Client: The target is a DUF2513 domain-containing protein from Bacillota.

Target sequence: MKLNPDCIRDILLAVEENTGYRKELQISRALPLPEQLQKYDFETVAYHAKQCIMAGLLVKGHPFLRVEIPIADLTPAGHDFLANIRADTNWNRVKQKAKSVGSESLSILIQIASQVITSMLTQLHGF

Starting nanobody, numbered sequentially along the chain: QVQLVESGGGLVQPGGRLRLSCAASGFTGPILYRQWYRQSPGTERELVAAIKMADGSTDYGDSVKGRFTISRDNAKTTVYLEMNSLKPEDTATYYCSALVRRLIYWGRGTQVTVSS

Here is the predicted structure of the unmutated complex.
């Protein structure tokens, strides 16, 4: 499946809202999706959630009988990436830079997001 | 505000019996399932028993079928795990959980130790 960068950010936002101390999110065909994810079909959410787990952005949760993707939390890396892309202006810059280098892979999006924030901090502080 | 509190853990000899309780409070929406899980050090948390709150139907992990029984009180605030014919392999921290919509809530856990 082609990676949808906006689905990645929406998953991270949904996980942030729906996880906490002793509270975990269950992504399943048998359960309603979080509101942030209802614009996507289940297969799209499942694919992108698995990509986020494999990239080290999400902590895998404890399985329930009919759960396909249990999610316990964001990792520290997941929190950092989400912080960098939360604002639409930053996210749009990240996506534009990824397209200009010909790659929208998750690893490239993460790298560019850090660089965009570093550039903004340098501009705010000046020389 | 949401709480699941386990009680009834302890030390018991092989072949013995034990009853765990889990009290639920602070939930504002319907609970779909109440469950018991267990975990030994170095292992993944595994399902022990589940009860569907709408109809009372039950399900069990293969290793405990016929020995353990999940039940609930009439008020549906407390669930129980009756554990019979206990084995050393049943030694674990036992957690209760509740499924509400797409979220699983966990209790603190209670220790069960089966040792001679």
């Amino acid at each position: 499946m082609k990676l949808n960068p906006d689905c990645i950010r929406d998953i991270l936002l949904a996980v942030e809202e729906n996880t906490g101390y002793r509270k975990e999110l269950q992504i399943s065909r048998a359960l309603p999706l979080p509101e942030q994810l209802q614009k996507y079909d289940f297969e799209t959410v499942a694919y992108h959630a698995k990509q986020c787990i494999m990239a080290g952005l999400l902590v895998k949760g404890h399985p329930f009988l009919r759960v396909e993707i249990p999610i316990a939390d964001l990792t520290p890396a997941g929190h950092d990436f989400l912080a960098n892309i939360r604002a639409d202006t930053n996210w749009n810059r990240v996506k534009q830079k990824a397209k200009s280098v010909g790659s929208e892979s998750l690893s490239i999006l993460i790298q560019i997001a850090s660089q965009v924030i570093t550039s903004m901090l340098t501009q705010l502080h000046g020389f | 505000q949401v709480q699941l509190v386990e009680s009834g853990g302890g030390l018991v000899q092989p072949g013995g019996r034990l009853r765990l309780s889990c009290a639920a409070s602070g939930f504002t929406g319907p609970i779909l399932y109440r469950q018991w899980y267990r975990q030994s050090p170095g292992t993944e948390r595994e399902l022990v028993a589940a009860i569907k709150m709408a109809d009372g139907s039950t399900d069990y992990g293969d290793s405990v079928k016929g020995r353990f029984t999940i039940s609930r009180d009439n008020a549906k605030t407390t669930v129980y795990l009756e554990m019979n014919s206990l084995k050393p392999e049943d030694t674990a921290t036992y957690y209760c959980s509740a499924l509400v919509r797409r979220l699983i809530y966990w209790g603190r856990g209670t220790q069960v130790t089966v040792s001679s």

Consultant: All the structures and binding effects here are computed predictions, not measurements.

Client: What does changing the nanobody's leucine 99 to methionine do?

Consultant: The mutant is predicted to bind more weakly, so the starting design remains the current lead. Leu99, in the CDR3 loop, rests against the target's Leu31 and Phe64. Methionine reaches both too, so its partners don't explain the drop, though branched leucine may fit this hydrophobic patch better.

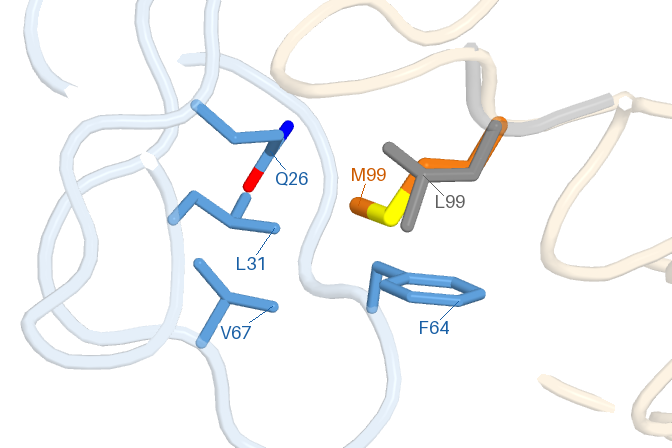
Leucine 99 to methionine near the target's Gln26, Leu31, Phe64 and Val67, with the old side chain gray, the new one orange and target residues blue. These views use one predicted model apiece and draw its polar contacts as dashes; a bond that most other predictions lack is treated as absent in the text.

Client: What about glycine 29 to leucine together with tyrosine 33 to serine, both in CDR1?

Consultant: The predicted effect is positive, and this becomes the current lead. Position 29 has no stable contact with the target before or after. Serine gives up the contact Tyr33 made with the target's Phe64, while the nanobody's framework Trp106 gains a hydrogen bond to the target's Glu24. That bond may help, but neither swap can be credited alone.

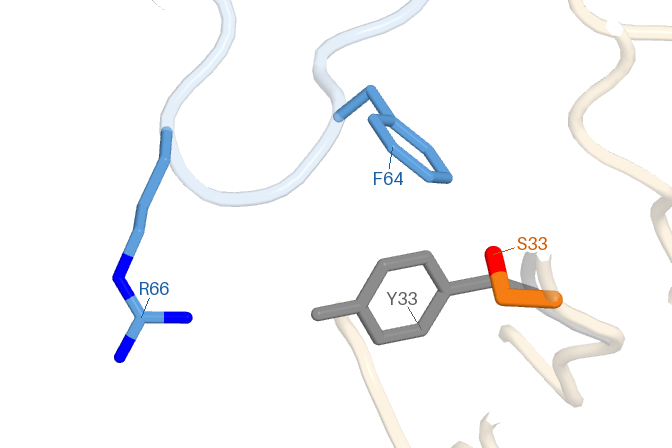
Tyrosine 33 to serine, shown with the target's Phe64 and Arg66.

Client: And isoleucine 104 to methionine, in CDR3?

Consultant: This one is expected to be a stronger binder and takes over as the current lead. Both residues form a backbone-to-backbone hydrogen bond with the target's Glu24 and lie against its Gln26 and Phe64. With the partners unchanged, I can only infer that the longer, flexible hydrophobic chain settles against them more comfortably.

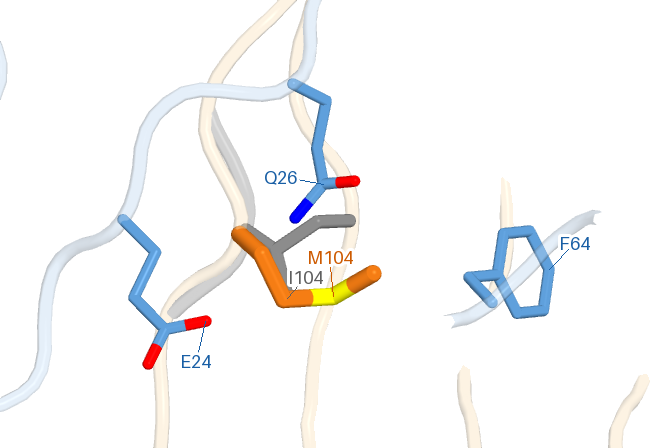
Isoleucine 104 to methionine, with the target's Glu24, Gln26 and Phe64.

Client: Next door, how does leucine 103 to isoleucine fare?

Consultant: Predicted binding is about the same, so the current lead keeps leucine. Either side chain touches the target's Asn18, Lys23 and Leu25, suggesting that this spot tolerates a shift in branching when size and hydrophobicity are preserved.

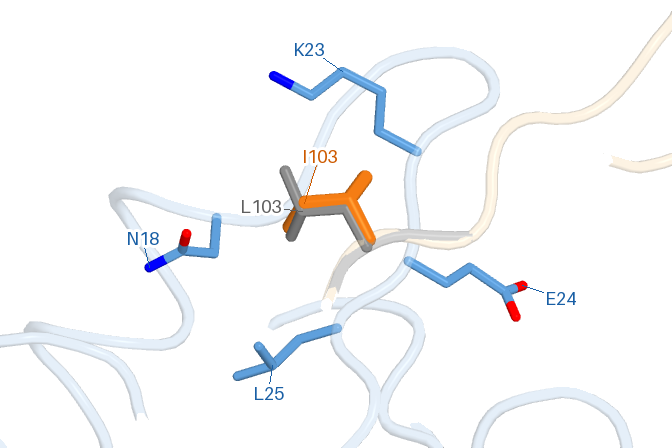
Leucine 103 to isoleucine beside the target's Asn18, Lys23, Glu24 and Leu25.

Client: Suppose we change leucine 99 to threonine.

Consultant: The mutant is far less likely to bind, by the model, and is dropped. Where leucine met the target's Leu31 and Phe64, threonine only grazes Leu31. The nanobody's Leu103 also loses touch with the target's Lys23. Threonine is probably too short and polar to cover the hydrophobic patch.

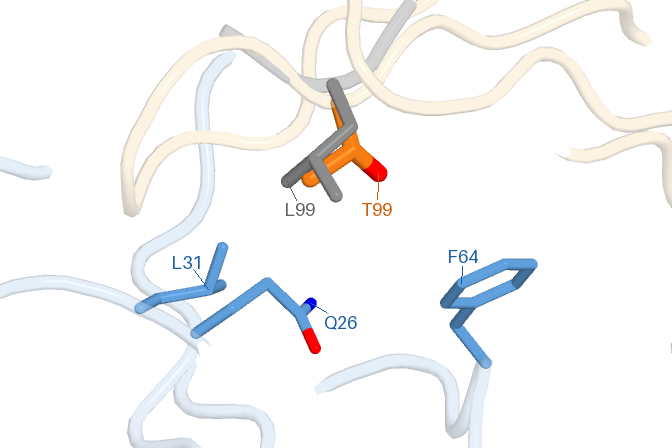
Leucine 99 to threonine, with the target's Gln26, Leu31 and Phe64.

Client: What happens with tyrosine 105 to tryptophan?

Consultant: The predicted effect is roughly neutral, and tyrosine stays. Either aromatic side chain at this CDR3 position leans on the target's Lys23. Elsewhere, the nanobody's Leu99 trades the target's Phe64 for Gln26, its Arg101 picks up Pro32, and its Arg108 is no longer close to the target's like-charged Arg22. These shifts may offset one another.

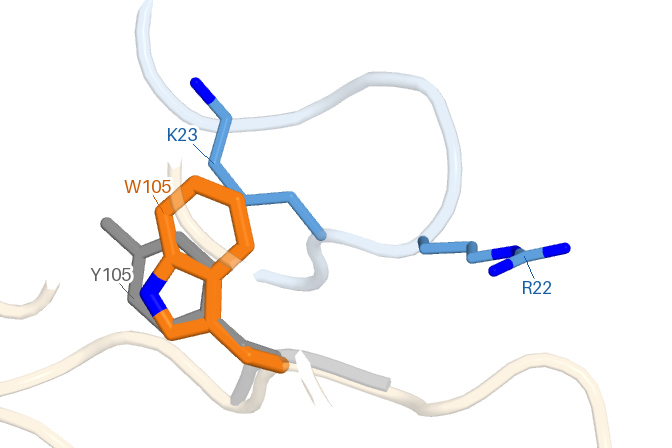
Tyrosine 105 to tryptophan near the target's Arg22 and Lys23.

Client: And leucine 32 to alanine, in CDR1?

Consultant: Little change in binding is expected, so the current lead stands. The nanobody's Leu32 only brushes the target's Leu31, and alanine makes no lasting contact, so there was probably little to lose. The nanobody's Leu103 slips off the target's Lys23 here too, suggesting that this contact is dispensable.

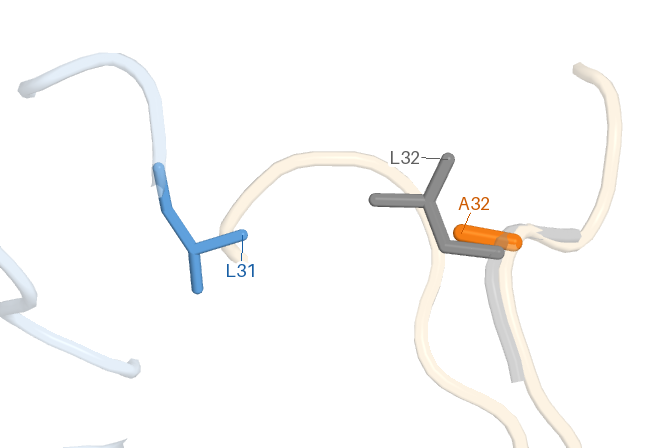
Leucine 32 to alanine, shown with the target's Leu31.

Client: How about leucine 99 to valine plus tyrosine 105 to phenylalanine?

Consultant: Together they are predicted to bind more weakly, and neither is kept. The shorter valine retains the target's Phe64 but loses Leu31, while phenylalanine still lies along its Lys23. The nanobody's Arg102 gains a salt bridge to the target's Glu35, evidently without making up the difference. I suspect the reduced reach at 99, but the pair doesn't isolate it.

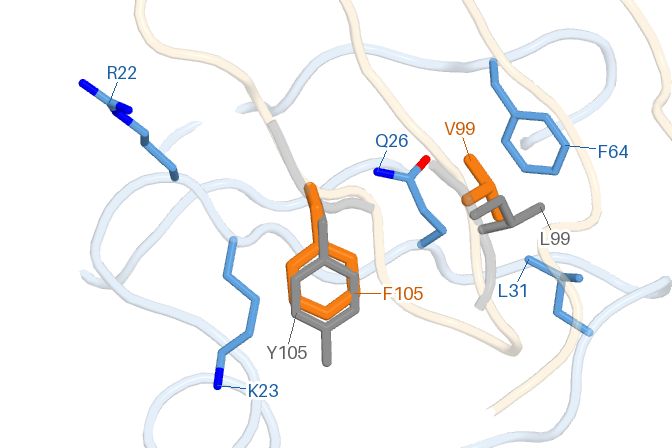
Leucine 99 to valine and tyrosine 105 to phenylalanine, with the target's Arg22, Lys23, Gln26, Leu31 and Phe64.

Client: What does leucine 99 to methionine do in the current lead?

Consultant: Its predicted effect is negative again, so leucine stays. Methionine keeps the target's Leu31 and Phe64 and even adds Gln26, while the nanobody's Leu103 loses the target's Lys23. Reaching more neighbors need not mean fitting them better, and leucine's shape seems to matter here.

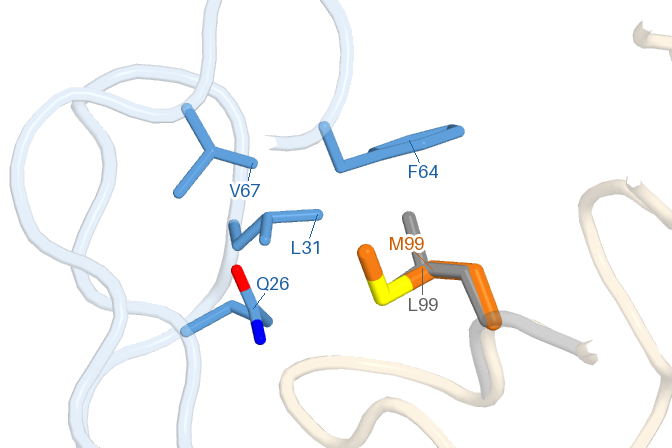
Leucine 99 to methionine among the target's Gln26, Leu31, Phe64 and Val67.

Client: And methionine 104 to asparagine?

Consultant: That is expected to be a weaker binder, so Met104 is retained. The backbone bond to the target's Glu24 and the contact with Gln26 survive, but the contact with Phe64 disappears. Isoleucine and methionine both reached that ring, so a short polar amide probably gives up useful hydrophobic packing.

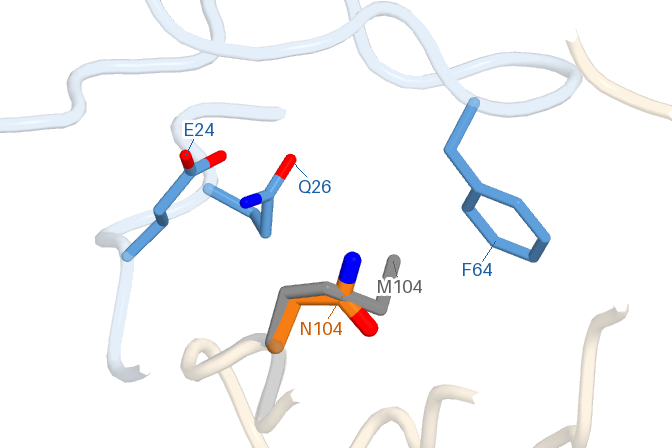
Methionine 104 to asparagine, with the target's Glu24, Gln26 and Phe64.

Client: What about arginine 102 to tyrosine, in CDR3?

Consultant: The mutant is predicted to bind more tightly and becomes the current lead. Arginine lay against the target's Leu25, Leu33 and Pro34, with a backbone-to-backbone hydrogen bond to Gln26. Tyrosine keeps all that, adds Pro32 and hydrogen bonds to Glu35. A flat ring plausibly suits this leucine- and proline-rich surface, with a hydroxyl to meet the acidic residue at its edge.

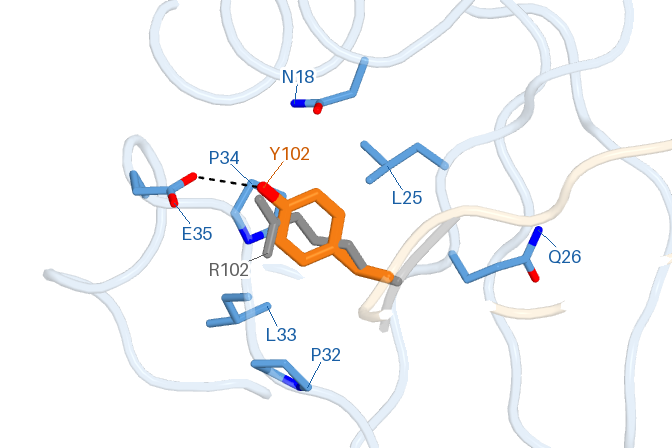
Arginine 102 to tyrosine, with the target's Asn18, Leu25, Gln26 and Pro32 through Glu35.

Client: And from there, tyrosine 102 to aspartate?

Consultant: By the model, it is less likely to bind, and tyrosine stays. Aspartate holds on to the target's Leu25 and the backbone bond to Gln26, but loses Pro32, Leu33, Pro34 and the hydrogen bond to Glu35. It is probably too short to span this surface, and its negative charge is an unpromising neighbor for Glu35.

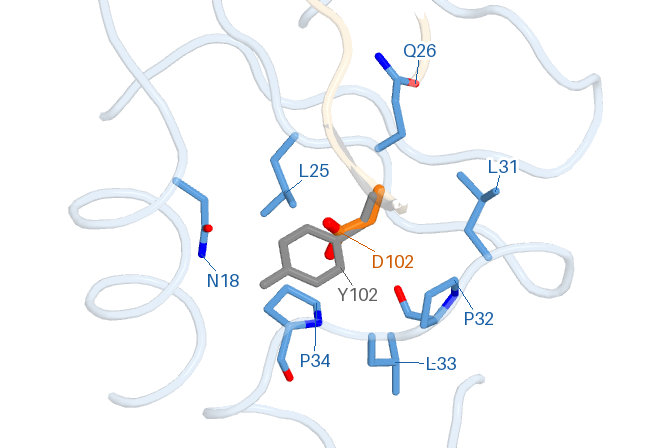
Tyrosine 102 to aspartate, with the target's Asn18, Leu25, Gln26 and Leu31 through Pro34.

Client: How does leucine 99 to phenylalanine fare alongside tyrosine 105 to arginine?

Consultant: The predicted effect is strongly negative, and both are discarded. Phenylalanine keeps the target's Leu31 and Phe64 and adds Gln26, and arginine still touches its Lys23, so lost contacts don't explain it. The ring may crowd the site, or arginine may be repelled by the target's Lys23 and Arg22. This mutant can't separate those possibilities.

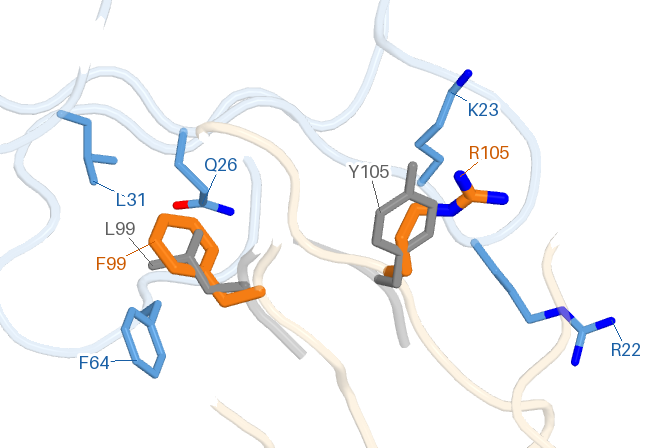
Leucine 99 to phenylalanine and tyrosine 105 to arginine, with the target's Arg22, Lys23, Gln26, Leu31 and Phe64.

Client: What if we change arginine 101 to lysine, in CDR3?

Consultant: It is expected to bind about as well, and arginine stays. In the current lead, Arg101 forms a salt bridge with the target's Glu35. Lysine loses it and only skims the target's Leu31 and Pro32, while the nanobody's Leu99 gains a contact with Gln26. The bridge may contribute little, as is common for exposed charge pairs.

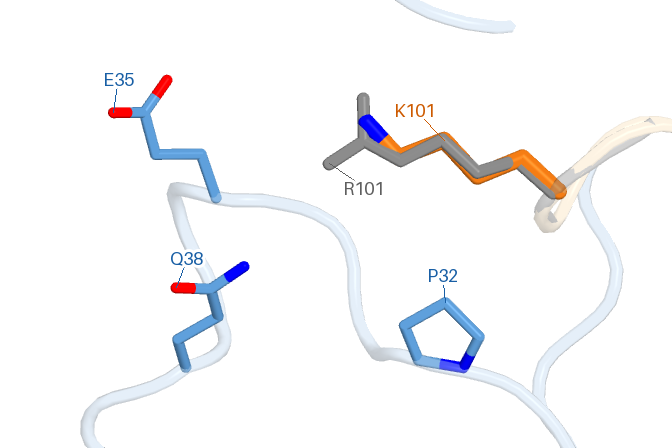
Arginine 101 to lysine near the target's Pro32, Glu35 and Gln38.

Client: And tyrosine 102 to asparagine with leucine 103 to glutamine?

Consultant: The pair is predicted to bind more weakly and is not carried forward. Asn102 keeps the target's Leu25 and the Gln26 backbone bond, but exchanges tyrosine's contacts along Pro32 to Glu35 for a hydrogen bond to Pro32's backbone. Gln103 trades leucine's packing against the target's Asn18 and Leu25 for a hydrogen bond to Asn18's backbone and contact with Lys23. The new polar bonds apparently don't repay the lost packing, though neither swap can be singled out.

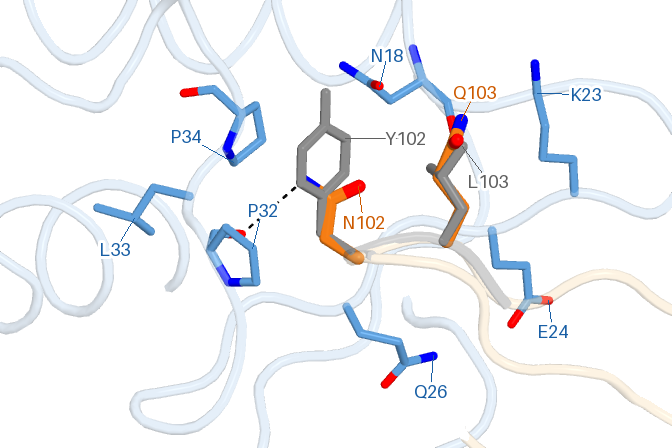
Tyrosine 102 to asparagine and leucine 103 to glutamine, with the target's Asn18, Lys23, Glu24, Gln26 and Pro32 through Pro34.

Client: Which design comes out best overall?

Consultant: The current lead, carrying glycine 29 to leucine, tyrosine 33 to serine, arginine 102 to tyrosine and isoleucine 104 to methionine. It is predicted to bind far more tightly than the starting nanobody, with a confidently modelled interface.

Its sequence: QVQLVESGGGLVQPGGRLRLSCAASGFTLPILSRQWYRQSPGTERELVAAIKMADGSTDYGDSVKGRFTISRDNAKTTVYLEMNSLKPEDTATYYCSALVRYLMYWGRGTQVTVSS

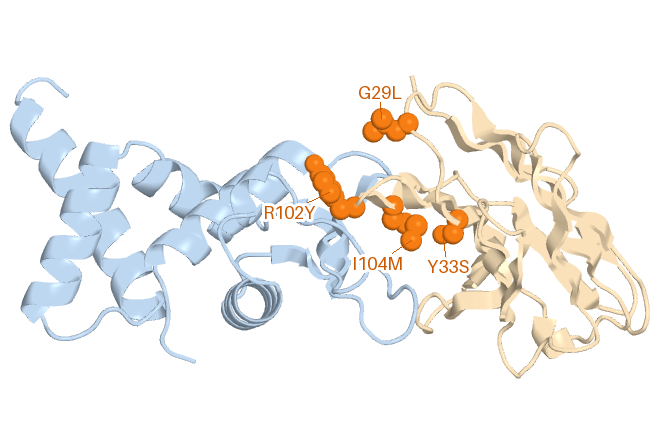
The whole final complex, with the target pale blue, the nanobody pale orange and the side chains that differ from the start as orange spheres.

Client: So what does this target want from a binder?

Consultant: The predictions favor a CDR3 that runs along the target's Arg22 to Gln26, held by backbone hydrogen bonds from nanobody positions 102, 104 and 106. In support, the nanobody's Gln35, Tyr37 and Arg45 meet the target's Phe64, Pro63 and His62, respectively.

Among side chains, they favor leucine at 99 against the target's Leu31 and Phe64, methionine at 104 reaching Phe64, and tyrosine at 102 spanning Leu25 and Pro32 to Glu35. Leucine or isoleucine serves at 103, and tyrosine or tryptophan at 105, while 32 and 101 tolerate the swaps tried.

They disfavor short polar residues at 99, 102 and 104, and even methionine at 99. Valine or phenylalanine at 99, glutamine at 103, and phenylalanine or arginine at 105 also warrant caution, although each appears only in a paired swap.